The starting design was an 82-residue helical minibinder set against the ubiquitin-like domain of Xenopus laevis transmembrane and ubiquitin-like domain-containing protein 1.

Target sequence: IHLRLKFLNDTERLVTVRLSDTIMYIKRTYFPGQELRVRLIFQGQLLRDDSQTVSSLQLRDGSVLHCHISQHAS

Starting binder: SEEEERERSSAEIYLDENPRGRRLMRELVRVRGDRRALRRIKRRYLEENGGRLSEEEVDEDLDVFLEIGVNAFRYMRRRRRQ

Predicted complex (target, then binder):
Amino acid sequence: IHLRLKFLNDTERLVTVRLSDTIMYIKRTYFPGQELRVRLIFQGQLLRDDSQTVSSLQLRDGSVLHCHISQHAS
Amino acid sequence: SEEEERERSSAEIYLDENPRGRRLMRELVRVRGDRRALRRIKRRYLEENGGRLSEEEVDEDLDVFLEIGVNAFRYMRRRRRQ
């Protein structure tokens, strides 16, 4: 399925993921070097559990993830 | 029809889709540096999440939302100043 990664600066990335992919995998694959800084928000909820899969979050083809790169990794 | 065809920014879309989050972010930006106001916001956030988050998790969440709010509102102002 395809996810739309939207950033606050009007950039959007279309990415292809599998239903079995985890949030951790998405972070490592599409945000290399920033995995500890990236925050993903879906439907107003911060995705805290990196072990959740695309299917467990009920993400669908065309779903939007709002992305923020934090200035702090802590 | 012929006037408002431009796409909303990602920040505008995010704020429009998350009205509760929009209010939270605006409050955080307005009261940053005010420890008493921040504690009230933290307590409310924890209650809305059913008391399931640790204090550290609440702090992390609010810090993220503050960063987003500052950047979103600042970014939207830059586009207007054009």

All structures and binding effects described here were predicted, not measured. Residues belong to the binder unless marked as the target's.

From helix 2, S10 hydrogen-bonded to target F7 and D10, while Y14 lay against target I41 and H66. Along helix 5, E57, E60 and D61 formed salt bridges with target R48, V64 rested on target R39 and L46, and E67 hydrogen-bonded to target H68, S70 and H72. Farther along, I68 and Y75 covered target L8. Each variant was built on the best design so far, called the baseline.

## Variant 1: A11W and E17F

In helix 2, A11 grazed target L8 and E17 grazed target H66. With both made aromatic, the variant scored about level with the baseline and was not kept. W11 settled against target L8, while F17 found no lasting partner, so the extra hydrophobic bulk brought no net gain.

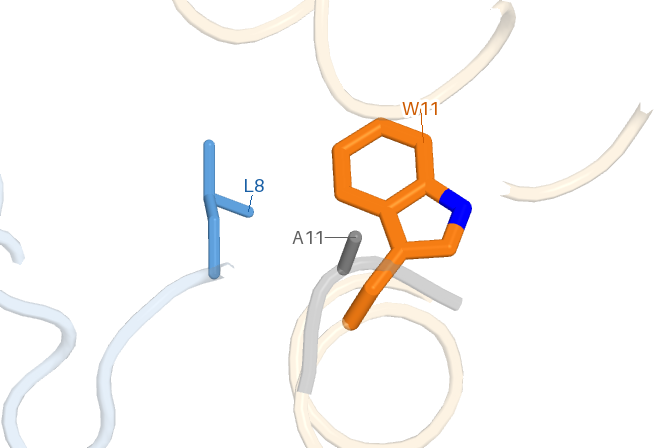
A11W beside target L8, with the old side chain gray, the new one orange and the target blue. The close-ups each come from a single predicted structure, whose polar contacts are dashed; a bond that most other predictions lack is treated as absent in the text.

## Variant 2: E60S and R79L

In helix 5, E60 had a salt bridge to target R48, and R79 had no stable contact. The pair scored much like the baseline, which stayed. Neither new side chain engaged the target, suggesting that the E60 bridge was dispensable with two other carboxylates nearby.

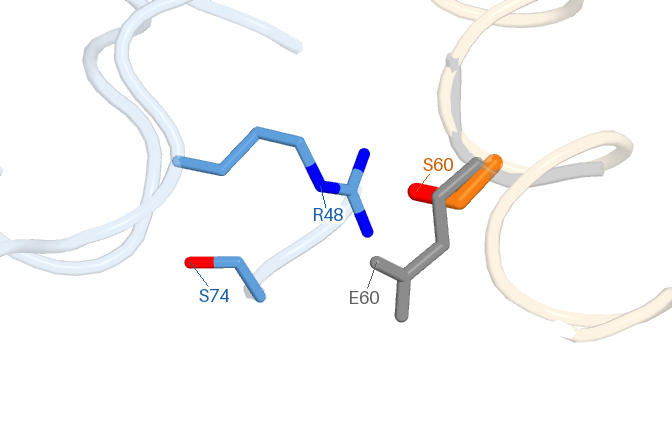
E60S with target R48 and S74.

## Variant 3: A11L and D61Q

A11 sat at the edge of target L8, while D61 touched target L46 and paired with target R48. This variant scored below the baseline and could not be placed reliably. Since position 11 had accepted tryptophan, the lost charge at 61 seemed the likelier cause.

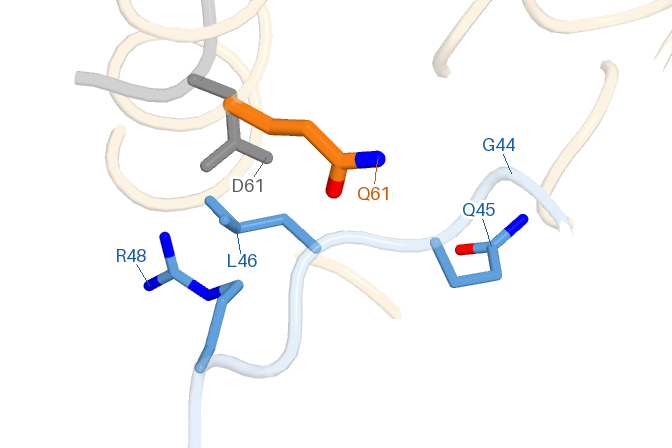
D61Q near target G44, Q45, L46 and R48.

## Variant 4: S10Q and E67H

S10 bonded to the backbone of target F7 and, through its own backbone, to target D10. E67 bonded to target H68, S70 and H72. Replacing both gave a score below the baseline and an uncertain pose. Hydrogen bonds depend on reach and angle, and either change may have spoiled that geometry.

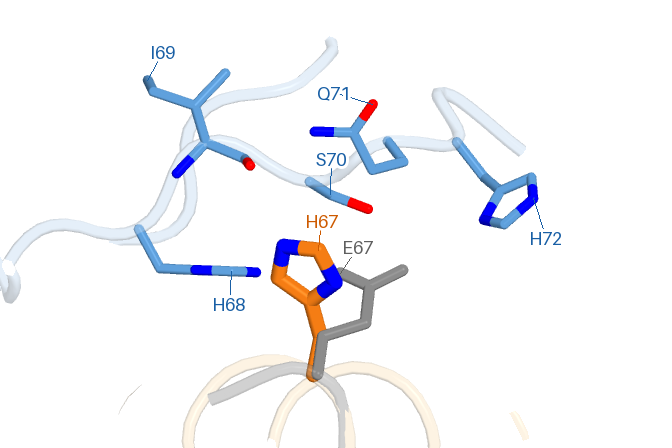
E67H, overlaid on the earlier pose, with target H68, S70 and H72.

## Variant 5: E57S and D61M

E57 and D61, a helical turn apart, both paired with target R48, and D61 also met target L46. The variant scored below the baseline, with no dependable pose. Removing two negative charges probably left the target's arginine poorly matched.

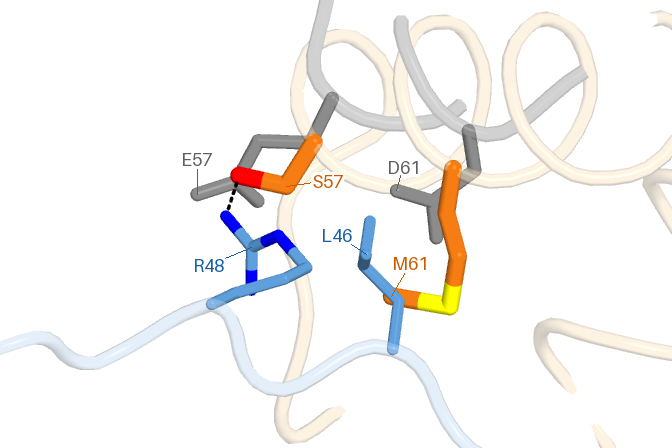
E57S and D61M beside target L46 and R48.

## Variant 6: D61L and I68T

D61 bridged to target R48, and I68 leaned on target L8 and H68. The result scored below the baseline, and its placement was unresolved. Leucine cannot form a salt bridge and threonine offers less nonpolar surface than isoleucine, so both could have contributed.

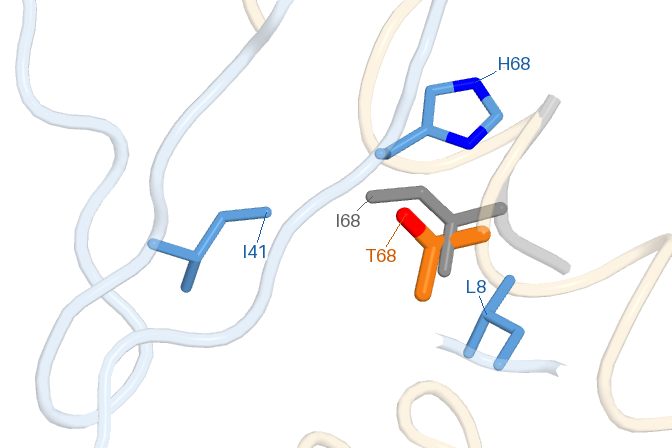
I68T, overlaid on the earlier pose, with target L8, I41 and H68.

## Variant 7: L53M and Y75R

L53, in the loop before helix 5, had no regular target contact, whereas Y75 lay on target L8 and N9. This pair scored far above the baseline, and both changes were carried forward.

M53 only brushed target R48, and R75 only brushed target L8 and N9. Elsewhere, S10 gained a hydrogen bond to the backbone of target L8, Y14 gained contact with target K6 and a backbone hydrogen bond to target H66, and E57 lost its salt bridge. The binder may have reseated, but the new side chains' light contacts did not explain so large a gain.

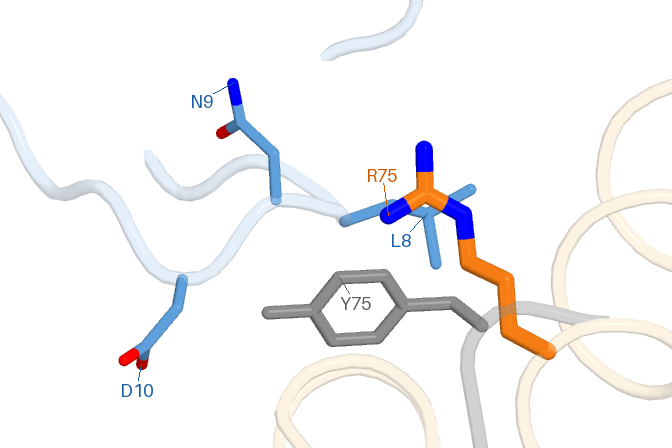
Y75R beside target L8, N9 and D10.

## Variant 8: Y14F and D61M

Y14 now touched target K6, F7, L8 and H66, with hydrogen bonds to target H66 and the backbone of target C67. D61 still met target L46 and R48. The variant scored far below the new baseline and had no trustworthy pose. A hydroxyl and a charge disappeared together, though the earlier D61 variants cast suspicion on the charge.

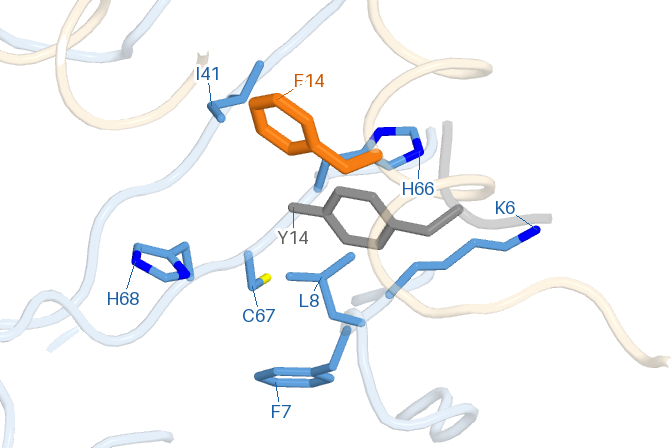
Y14F, overlaid on the earlier pose, with target K6, F7, L8, H66 and C67.

## Variant 9: N49T and R75H

N49 in helix 4 hydrogen-bonded to target Q45, and R75 skimmed target L8 and N9. The score fell far below the baseline. Without a reliable pose the cause stayed unclear, though threonine suits helices poorly and histidine lacks arginine's reach and dependable charge.

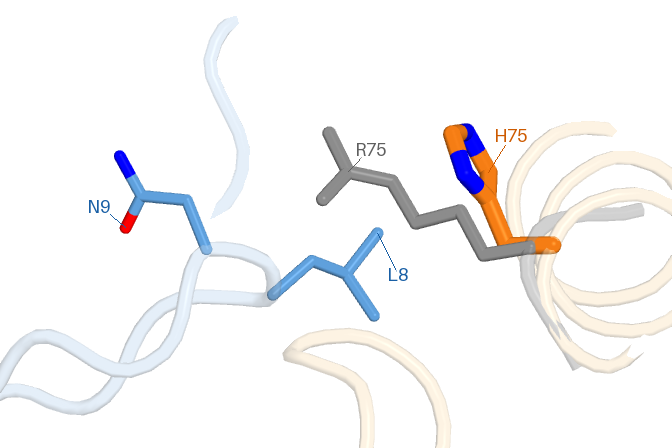
R75H, overlaid on the earlier pose, with target L8 and N9.

## Variant 10: I68L and R75P

I68 rested on target H68, while R75 lightly touched target L8 and N9. Together the changes scored far below the baseline, leaving the placement uncertain. Proline lacks the backbone NH that a helix needs and may have distorted helix 5, although the leucine could also have mattered.

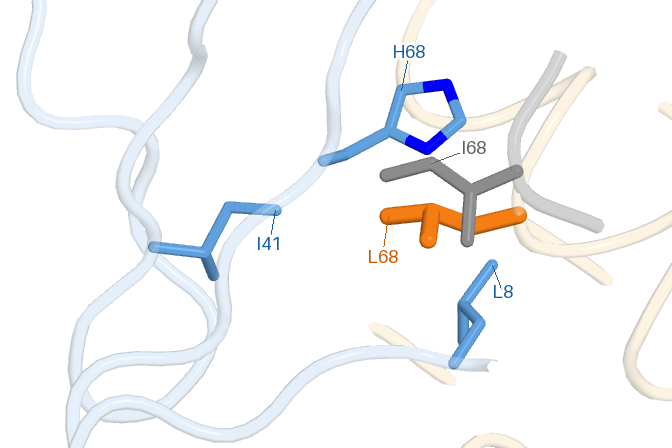
I68L near target L8, I41 and H68.

## Variant 11: E48D and F65M

E48 in helix 4 just reached target Q45, and F65 in helix 5 covered target I41 and L46. This variant came in far below the baseline, without a settled pose. Flexible methionine plausibly covered that hydrophobic patch less well than a ring, but its effect was not separated from that of E48D.

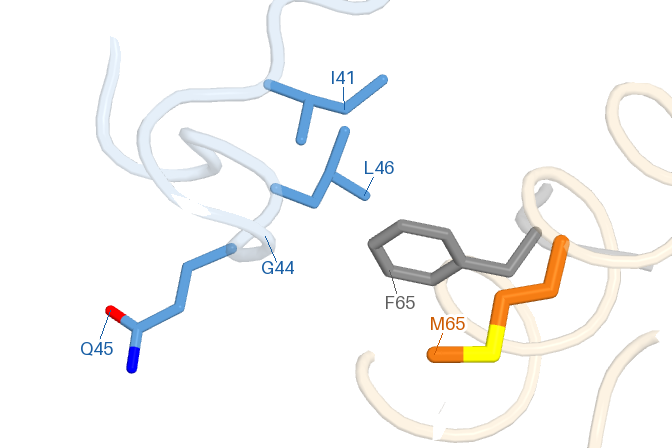
F65M with target I41, G44, Q45 and L46.

## Variant 12: Y14F and F65W

Y14 contacted target K6, F7, L8, H66 and C67, and F65 sat on target I41 and L46. The combination scored far above the baseline and replaced it, adding both changes to M53 and R75.

F14 nestled against target L8, I41 and H66, while W65 spanned target I41, G44 and L46. S10 traded its hydrogen bond to target L8 for bonds to target F7 and D10, and now rested against that leucine. E17 lost a salt bridge to target K6. Two rings meeting over target I41 probably covered the hydrophobic patch better, though neither change could be credited alone. The result also pointed to D61M as the trouble in variant 8.

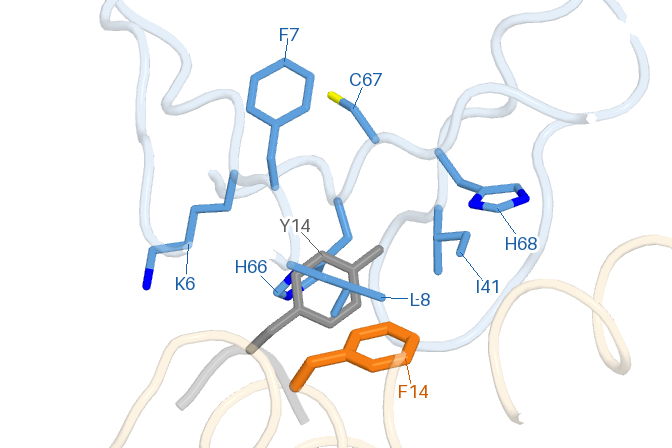
Y14F among target K6, L8, I41, H66 and C67.

## Variant 13: E57W and D61Q

In this baseline, both E57 and D61 lay against target R48 and formed salt bridges with it. Exchanging them scored far below the baseline, and no clear pose emerged. Once more, neutral side chains appeared to be poor substitutes for the acids around that arginine.

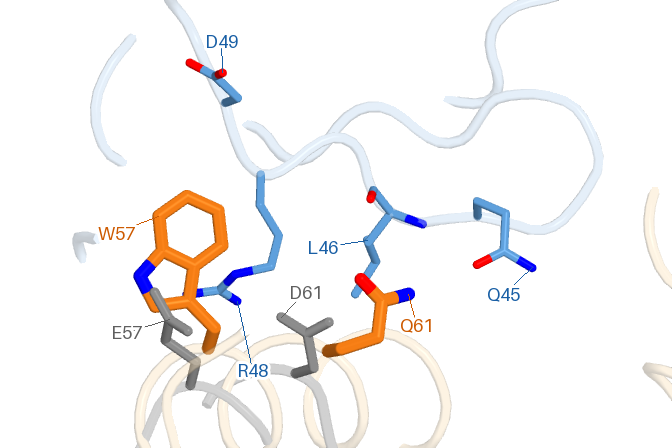
E57W and D61Q, overlaid on the earlier pose, with target L46 and R48.

## Variant 14: S10Y and I68Q

S10 fitted closely against target F7, L8 and D10, and I68 touched target H68. The variant scored far below the baseline and could not be positioned with confidence. Tyrosine may have been too large for the serine's niche, or glutamine too polar to replace isoleucine.

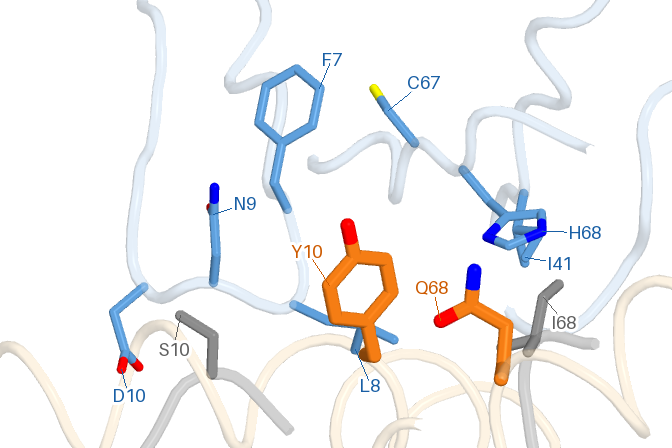
S10Y and I68Q, overlaid on the earlier pose, with target F7, L8, D10 and H68.

## Variant 15: A11I and E17D

A11 and E17 made only glancing contact with target L8 and H66, respectively. Their replacements scored below the baseline. I11 pressed on target L8, D17 hydrogen-bonded to target H66, and R79 gained a salt bridge to target D10. However, S10 and A72 no longer rested on target L8, so the new contacts may have displaced better ones.

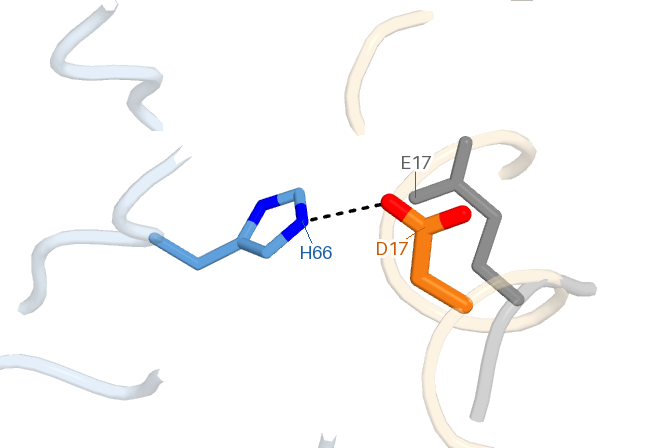
E17D beside target H66.

## Variant 16: N49S and R75P

N49 grazed target Q45, while R75 now lay against target L8 and N9. This pair landed far below the baseline. Neither new residue held a target contact, and N71 and A72 also came away from target L8, consistent with proline disturbing that stretch of helix 5.

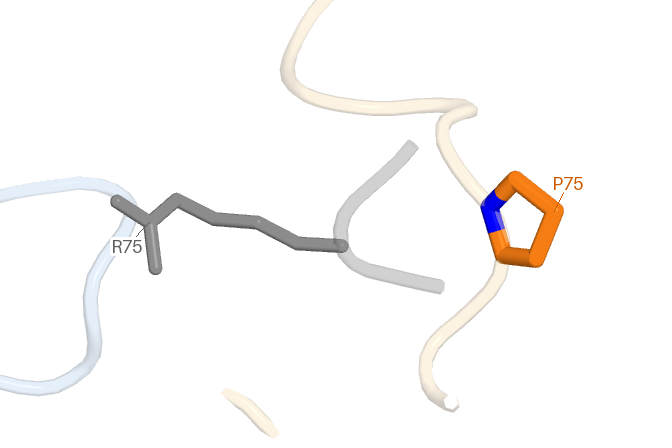
R75P, with the old binder overlaid on the new pose and no target residue near enough to draw.

## Variant 17: F14Y and N18E

F14 contacted target L8, I41 and H66, and the loop residue N18 brushed target G44. The variant scored far below the baseline. E18 hydrogen-bonded to target G44 and H66, but Y14 touched target F7 in place of target I41. S10 lost its bond to target F7, and both S10 and A72 slipped off target L8. The added polar groups may have pulled the binder from a better seat.

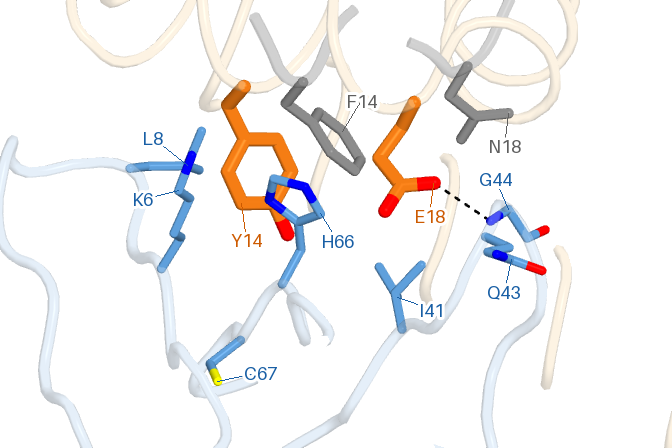
F14Y and N18E with target L8, I41, G44 and H66.

## Variant 18: E17Q and V64W

E17 skimmed target H66, and V64 sat against target R39 and L46. The score dropped far below the baseline. Q17 hydrogen-bonded to target H66, while W64 left target L46 and spread over target R37, V38, R39, H68 and S70. S10 also lost its packing against target D10. The large ring may have shifted the fit, though the contacts did not clearly explain the size of the drop.

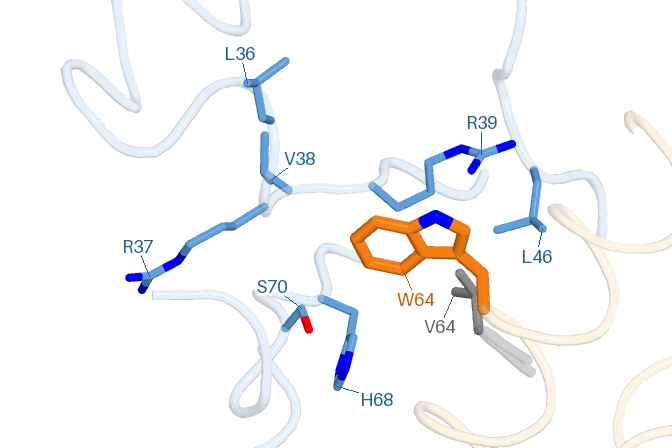
V64W among target R37, V38, R39, L46, H68 and S70.

## The final design and what the predictions favored

The best design was variant 12, which carried Y14F, L53M, F65W and Y75R. It scored far above the start, with a confidently predicted interface.

Final binder: SEEEERERSSAEIFLDENPRGRRLMRELVRVRGDRRALRRIKRRYLEENGGRMSEEEVDEDLDVWLEIGVNAFRRMRRRRRQ

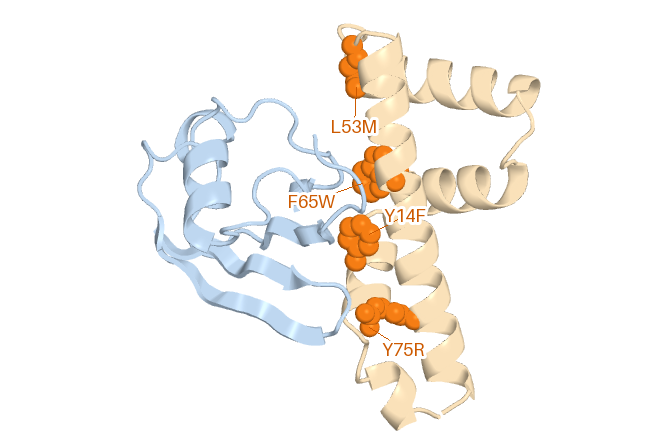
The final complex, with the target pale blue, the binder pale orange and the changed side chains as orange spheres.

The predictions favored an aromatic center, with phenylalanine at 14 and tryptophan at 65 sharing target I41 and extending to target L8, L46 and H66. Compact hydrophobic residues, V64 and I68, flanked it. Methionine at 53 and arginine at 75 were favored as a pair, meeting target R48 and the target's L8 and N9 loop, respectively. Because all changes came in pairs, individual preferences remained inferences.

Around that center, the modelled interface favored acids facing target R48, especially D61, since every variant that replaced it scored lower. E57 joined it, while E60 appeared expendable. A small hydrogen-bonding serine at 10 suited target F7 and D10, and E67 supplied polar contacts to target H68, S70 and Q71.

The predictions argued against neutralizing 61, putting bulk at 10 or 64, making 68 polar, or placing proline at 75. Extra contacts from 11, 17 and 18 brought no gain in the pairs tried, so preserving the existing fit around target L8 and I41 appeared to matter more than adding bonds at the rim.